The target was a bacterial protein of the VOC family. Its binding site lay across several strands, their neighboring loops and a helical residue, combining aromatic and aliphatic side chains with acidic ones.

Target sequence: MFAHVSIGVKDIRRSVAFYDGVMERLGYERLFGDVEEKFMAYGPEDSFFIINEPLDTTKDVLACNGSHLCIKAQTKEQVDGFYAEALRLGAKDSGAPGIREHYSDDYYAAFIFDPDGHKIEVLARV

Starting design, a minibinder of 66 residues: GRLTRAEARAKIVELARQLRQGNGSRLVERSNLGERILDIPGSMSLVDALVQARRFLRRVRREQAQ

Predicted structure:
Amino acid sequence: MFAHVSIGVKDIRRSVAFYDGVMERLGYERLFGDVEEKFMAYGPEDSFFIINEPLDTTKDVLACNGSHLCIKAQTKEQVDGFYAEALRLGAKDSGAPGIREHYSDDYYAAFIFDPDGHKIEVLARV
Amino acid sequence: GRLTRAEARAKIVELARQLRQGNGSRLVERSNLGERILDIPGSMSLVDALVQARRFLRRVRREQAQ
């Protein structure tokens, strides 16, 4: 469905240190980008996730209330690994790994806020 | 010659650098279908420009490999 998604970040070096770590736990690598030019993409060629410092420096990078991204994982262990690595790298906890029974019996998810306050969910169907 | 993967990456990096300086860019490449041109205005968002340029250069490389 999404060919790509992009979020704005305040500090690309901080954000690549974070996303390099957490994306590895999901089996995703850098796809393309350049830290000096302040952008990086992760994931497979047909669906990827971009972080960038926006060109317009007159506006703040803001995480919108009510929005989040849900990244698909393959296994429960990937969800657990993402969450643990995210917290180790300084993310704010927003929901520990577990079944979300009020959604369905196979909905295994975790939630964190990234360095800029963007809400990230990781989900595996178990 | 053919556009290498490394050269294509370098062109995307240079495009980003130009956009951050407020400049547009023009990518000109040759394939077996002739000359390919992509114009990126300086007002385009960084992400839109990067995605378009990557798509353009990947197309050029595919055509050169045929």
């Amino acid at each position: 469905m999404f060919a790509h998604v992009s979020i704005g970040v305040k500090d690309i070096r901080r954000s690549v240190a974070f996303y390099d770590g957490v994306m590895e736990r999901l089996g995703y690598e850098r796809l393309f980008g350049d830290v000096e030019e302040k952008f990086m993409a992760y994931g497979p060629e047909d669906s990827f996730f971009i972080i960038n410092e926006p060109l317009d420096t007159t506006k703040d990078v803001l995480a919108c209330n009510g929005s989040h991204l849900c990244i698909k994982a393959q296994t429960k262990e990937q969800v657990d690994g993402f969450y643990a690595e995210a917290l180790r790298l300084g993310a704010k906890d927003s929901g520990a790994p577990g079944i979300r029974e009020h959604y369905s019996d196979d909905y295994y998810a975790a939630f964190i806020f990234d360095p800029d306050g963007h809400k990230i969910e990781v989900l595996a169907r178990v | 010659g053919r556009l290498t993967r490394a050269e294509a990456r370098a062109k995307i990096v240079e495009l980003a650098r130009q956009l951050r300086q407020g400049n547009g860019s023009r990518l000109v490449e040759r394939s077996n279908l002739g000359e390919r041109i992509l114009d990126i205005p300086g007002s385009m968002s960084l992400v839109d420009a990067l995605v378009q340029a990557r798509r353009f250069l990947r197309r050029v490389r595919r055509e050169q490999a045929q």

Every structure, contact and outcome described here was predicted by computation, and none was measured. Each round made one mutation in the template, meaning the best binder so far, and compared the variant with it.

Round 1 made A16L in the binder's first helix, where Ala16 rested against the target's Glu37 and Phe39. The predicted effect was negative. The variant could not be placed reliably on the target, so its contacts were unknown, but leucine may have been too large for the space alanine occupied.

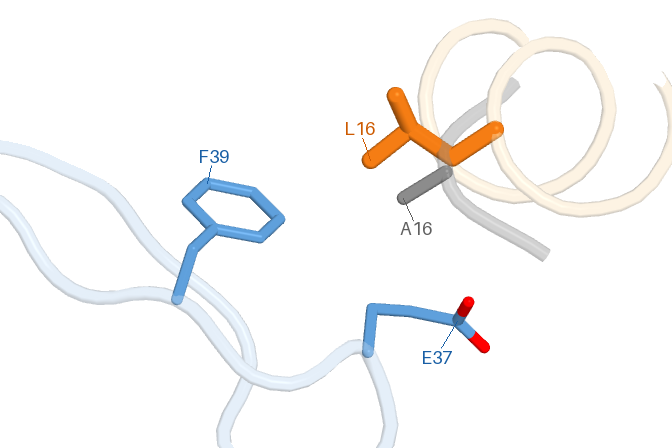
A16L beside target Glu37 and Phe39, with the old side chain in gray, the new one in orange and target residues in blue. These views use one predicted model apiece and draw its polar contacts as dashes; some don't hold up in repeat predictions, and the text doesn't count them.

Round 2 tested R20A. Arg20, also in the first helix, hydrogen-bonded to the target backbone at Glu37, Lys38 and Glu53 and lay against Glu37, Lys38 and Leu55. The calculation strongly disfavored the mutation. No dependable binding geometry emerged, plausibly because a methyl group offers neither arginine's reach nor its hydrogen-bond donors.

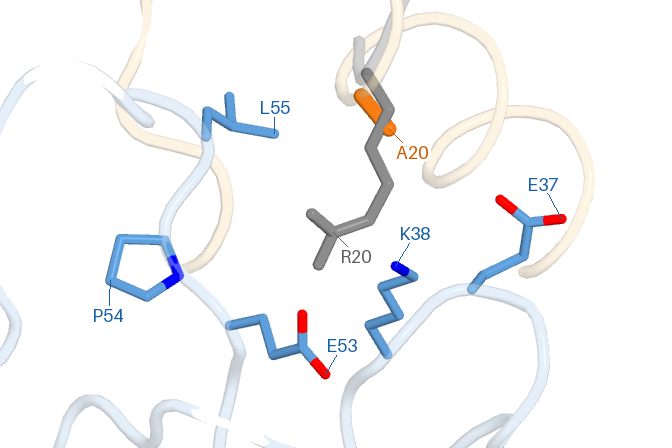
R20A superimposed on the template's pose, with target Glu37, Lys38, Glu53, Pro54 and Leu55.

Round 3 moved to the second helix with L50F, replacing a leucine that touched the target's Phe39. This mutation was disfavored by the calculation. The binder's placement was uncertain, which left crowding by the larger, rigid ring as only a tentative explanation.

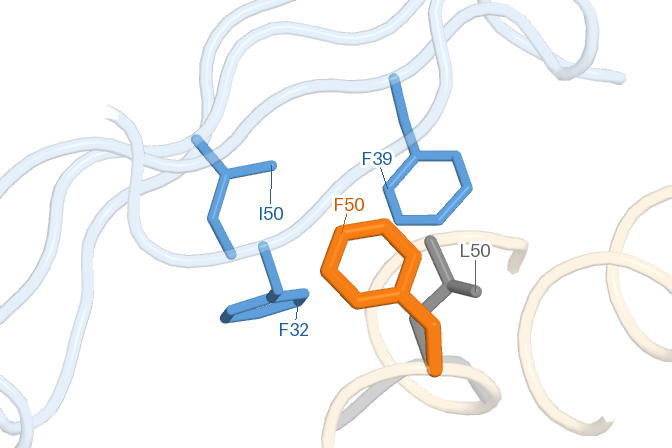
L50F with target Phe32, Phe39 and Ile50.

In round 4, R17E reversed a charge in the first helix, where Arg17 contacted the target's Glu37 and hydrogen-bonded to it through the binder's backbone. The predicted effect was negative. No trustworthy model of the complex resulted, although repulsion between the new glutamate and Glu37 would be a reasonable expectation.

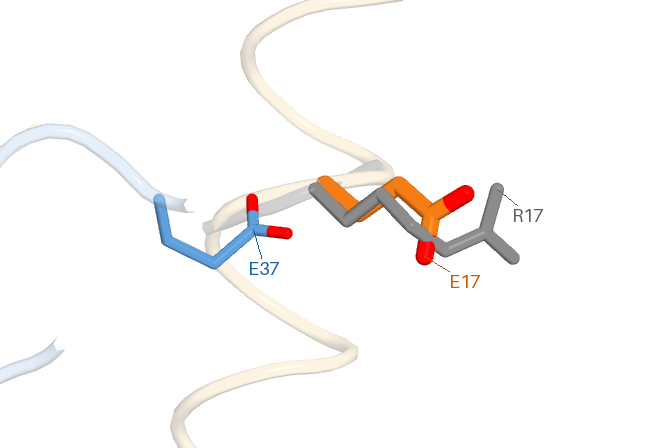
R17E next to target Glu37.

Round 5 introduced R54F in the second helix. Arg54 lay on the target's Leu31 and Phe32 and formed a salt bridge with Glu45. The calculation favored the mutation, and the variant became the template. Phe54 touched all three residues and also the target's Phe48, suggesting that a ring suited this largely nonpolar patch. Elsewhere, binder Ile12 reached Phe32, Arg9 gained a hydrogen bond to the Leu31 backbone, and Arg58 traded its Glu45 salt bridge for a bond to that residue's backbone.

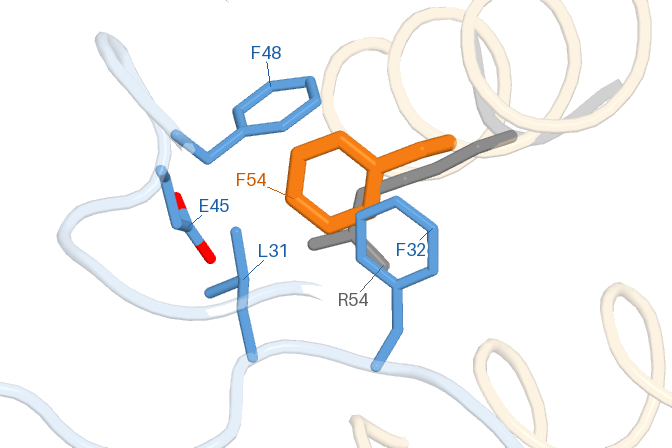
R54F among target Leu31, Phe32, Glu45 and Phe48.

Round 6 applied L50V, shortening the binder leucine that sat against the target's Phe39. The predicted effect was positive, and the template now carried L50V+R54F. Val50 met both Phe32 and Phe39 of the target, while binder Leu46 also reached Phe39. The compact side chain probably let the helix settle more snugly against these rings.

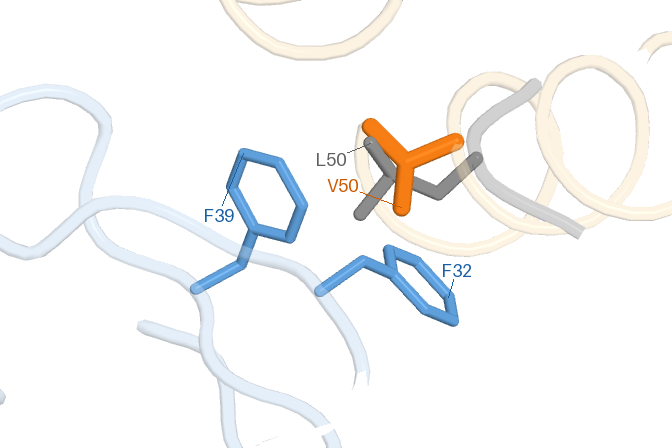
L50V with target Phe32 and Phe39.

Round 7 examined V13Q, at a first-helix valine in contact with the target's Asp34. The calculation was essentially indifferent, so valine stayed. Gln13 kept that contact and added a hydrogen bond to the backbone of target Gly33, while binder Arg5 lost a salt bridge to Glu45. Gains and losses may have canceled out.

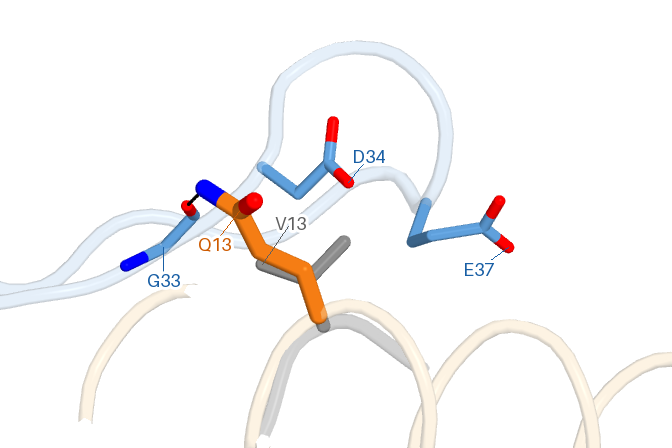
V13Q near target Gly33, Asp34 and Glu37.

In round 8, I12H replaced a first-helix isoleucine that spanned the target's Phe32 and Phe39. The variant was disfavored by the calculation. His12 retained only Phe32, and binder Arg9 lost its bond to the target backbone. A polar imidazole was probably a poorer partner for the two phenyl rings than a branched hydrocarbon.

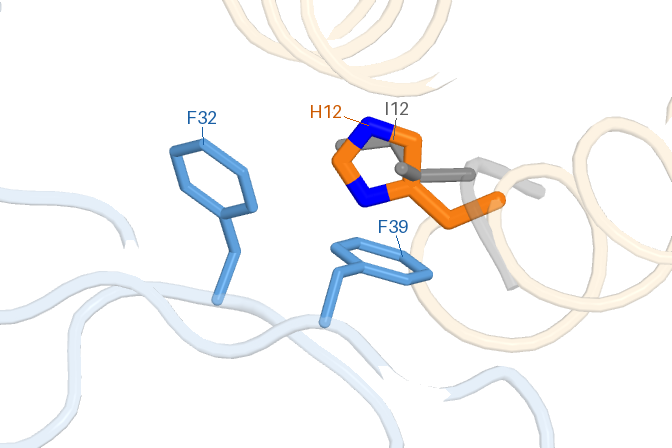
I12H beside target Phe32 and Phe39.

Round 9 tried V47Y in the second helix, where Val47 then touched the target's Ser6 and Asn52. The predicted effect was strongly negative. Tyr47 hydrogen-bonded to target His4 and contacted His4, Ser6 and Ile50, but no longer Asn52. These contacts did not explain so large a penalty, though the bulky ring may have fitted poorly against the strands.

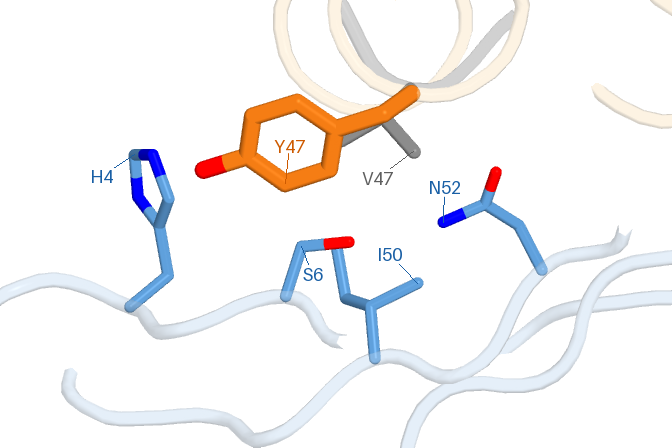
V47Y with target His4, Ser6, Ile50 and Asn52.

Round 10 made F54M, exchanging the binder ring that covered the target's Leu31, Phe32, Glu45 and Phe48. The calculation disfavored it. Met54 reached only Phe32 and Phe48, and binder Arg58 and Arg62 lost their salt bridges to target Asp46. Hydrophobicity alone seemed insufficient here, perhaps because a flexible chain covers less of the patch than a flat ring.

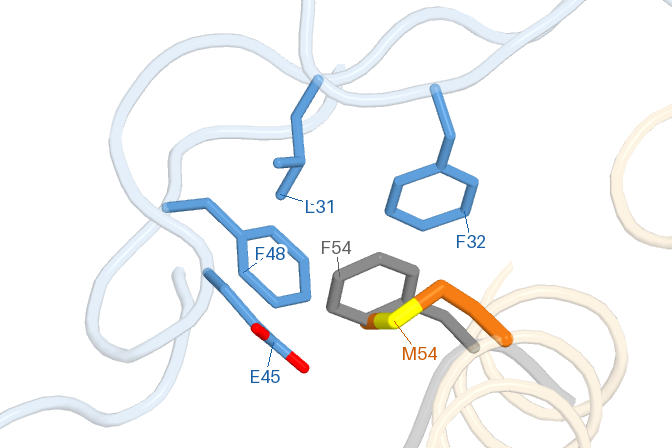
F54M among target Leu31, Phe32, Glu45 and Phe48.

Round 11 tested R17N, at the binder arginine lying alongside the target's Glu37. This change was heavily disfavored by the calculation. Asn17 still touched Glu37 and made a backbone hydrogen bond to it, but the salt bridges from binder Arg58 and Arg62 to Asp46 disappeared. Losing a positive charge near an acid may have contributed, although the local contacts did not account for the size of the effect.

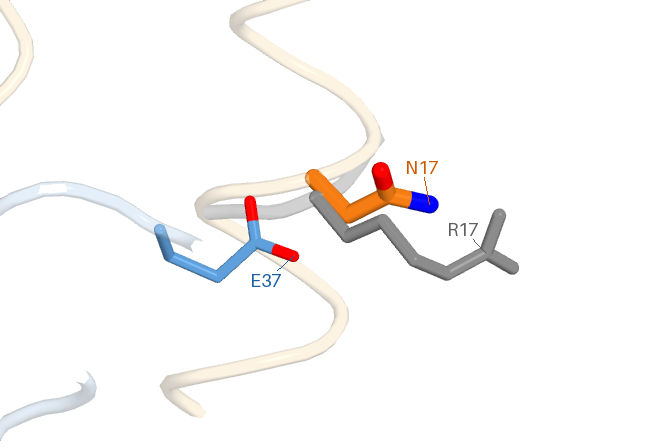
R17N next to target Glu37.

In round 12, V51N put an amide in place of a second-helix valine that rested on the target's His4 and Phe48. A large negative effect was predicted. Asn51 hydrogen-bonded to His4 and touched target Ile50, but gave up Phe48. Burying an amide strips it of water, a cost that the new bond probably failed to repay.

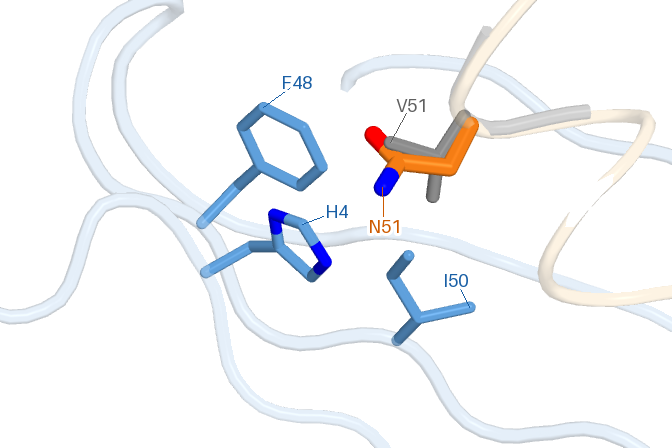
V51N with target His4, Phe48 and Ile50.

Round 13 introduced F54Y, adding a hydroxyl to the binder ring that contacted the target's Leu31, Phe32, Glu45 and Phe48. The predicted effect was about neutral, and the template kept phenylalanine. Tyr54 preserved the nonpolar contacts, though not the one with Glu45, which suggested that the aromatic ring was the feature that mattered.

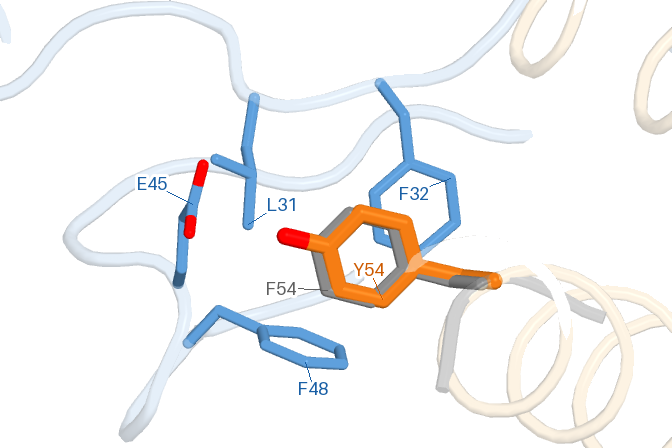
F54Y among target Leu31, Phe32, Glu45 and Phe48.

Round 14 applied R9N in the first helix, where Arg9 hydrogen-bonded to the backbone of the target's Leu31. The mutation was favored by the calculation and joined the template. Asn9 bonded instead to the backbone of target Gly33 and lay against Phe32. Binder Val51 also gained contact with target Ile50, and Arg61 formed a salt bridge with Glu45. The shorter side chain may have engaged the backbone while sacrificing less flexibility.

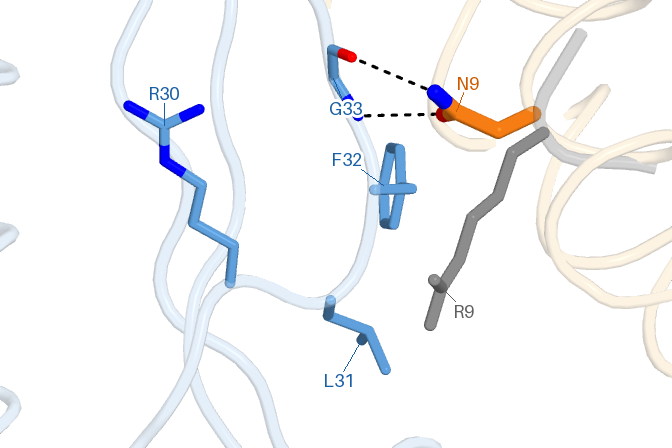
R9N near target Arg30, Leu31, Phe32 and Gly33.

Round 15 examined R20W. In this template, Arg20 held the target's Glu37 through a salt bridge and a hydrogen bond to its backbone, and leaned on Lys38 and Leu55. The predicted effect was negative. Trp20 kept the hydrogen bond and those neighbors but could not form the salt bridge, and binder Leu19 lost touch with Leu55. Together with the alanine result, this suggested that the position benefited from charge as well as reach.

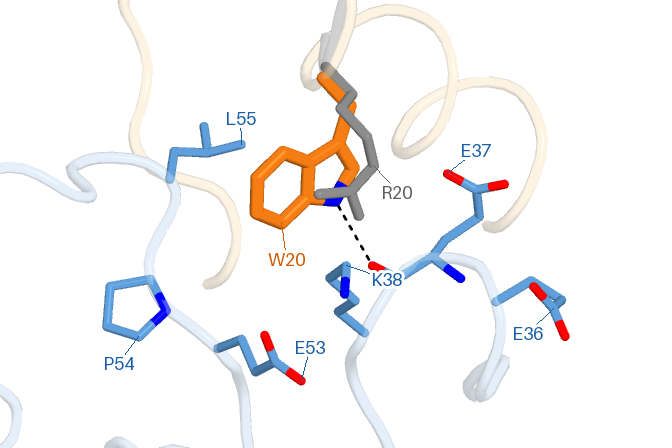
R20W with target Glu36, Glu37, Lys38, Glu53, Pro54 and Leu55.

In round 16, V50L restored the starting residue where binder Val50 contacted the target's Phe32 and Phe39. The calculation disfavored the reversal. Leu50 touched only Phe39, and binder Leu46 lost its own contact with that ring. Valine had now outranked leucine in two backgrounds, and leucine had outranked phenylalanine, consistent with limited room.

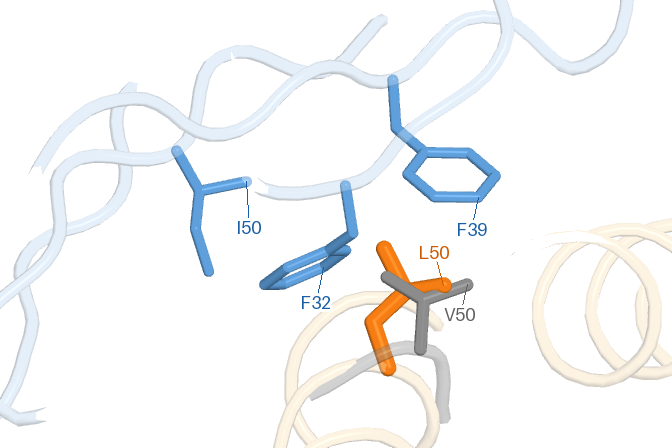
V50L beside target Phe32, Phe39 and Ile50.

Round 17 made F54R, returning arginine to the binder position that touched the target's Leu31, Phe32, Glu45 and Phe48. Here the predicted effect was sharply negative. Arg54 still reached the nonpolar residues and formed both a salt bridge and a hydrogen bond with Glu45, but binder Asn9 lost Phe32 and Arg20 lost its bond to the Glu37 backbone. The polar bonds apparently did not compensate for laying a charge on a hydrophobic patch.

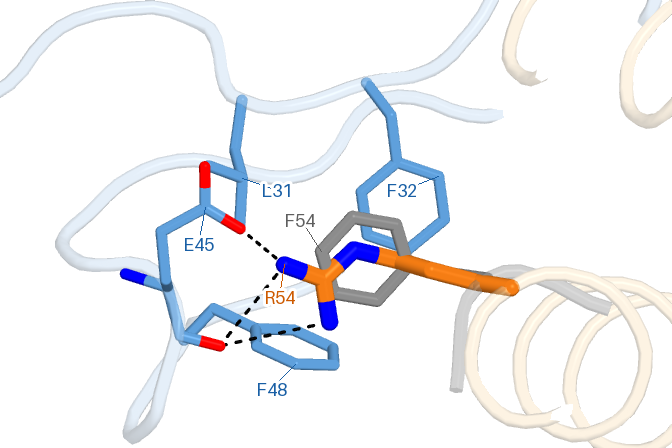
F54R among target Leu31, Phe32, Glu45 and Phe48.

Round 18 tried R17L, giving a nonpolar side chain to the binder position beside the target's Glu37. It was disfavored by the calculation. Leu17 maintained the contact, while binder Val47 and Val51 both parted from target Ile50. Since acidic, polar and nonpolar replacements had all ranked below arginine, its positive charge probably helped even without a modelled salt bridge.

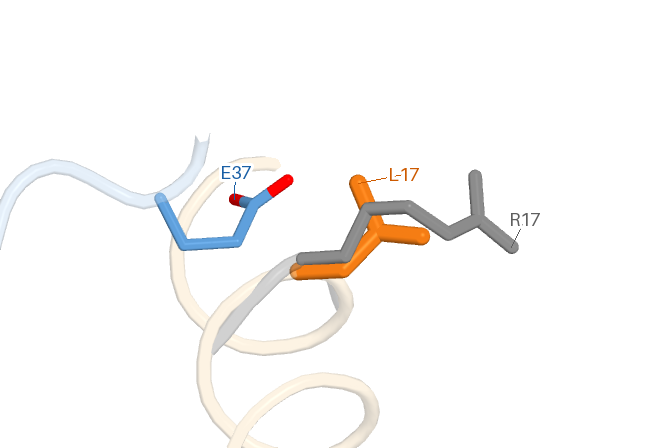
R17L next to target Glu37.

The best design overall was R9N+L50V+R54F. The calculation favored it by a wide margin over the start, and its interface was predicted with confidence.

Final sequence: GRLTRAEANAKIVELARQLRQGNGSRLVERSNLGERILDIPGSMSLVDAVVQAFRFLRRVRREQAQ

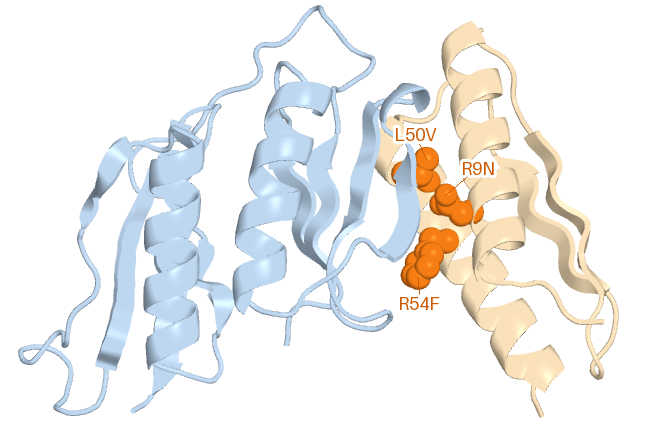
The whole final complex, with the target in pale blue, the binder in pale orange and the side chains of R9N+L50V+R54F as orange spheres.

Against this target, the predictions favored a closely fitted nonpolar core. Binder position 54 did best with an aromatic ring, phenylalanine or tyrosine, over the target's Leu31, Phe32 and Phe48. Binder Ile12 and a compact Val50 shared the target's Phe32 and Phe39, while valines at 47 and 51 and alanine at 16 provided small hydrophobic side chains against the neighboring surface.

Around that core, the predictions favored a short amide at binder position 9, bonded to the target backbone, and arginines at 17 and 20 beside the target's Glu37. Binder Arg58, Arg61 and Arg62 paired with the target's acidic Glu45 and Asp46 in the model, although no mutation tested them.

The changes to avoid, by these calculations, were extra bulk at binder positions 16, 47 and 50, polar side chains at 12 and 51, loss of the ring at 54, and loss of positive charge at 17 or 20. An added hydrogen bond or salt bridge was not enough to improve predicted binding when the side chain otherwise seemed ill suited to its surroundings.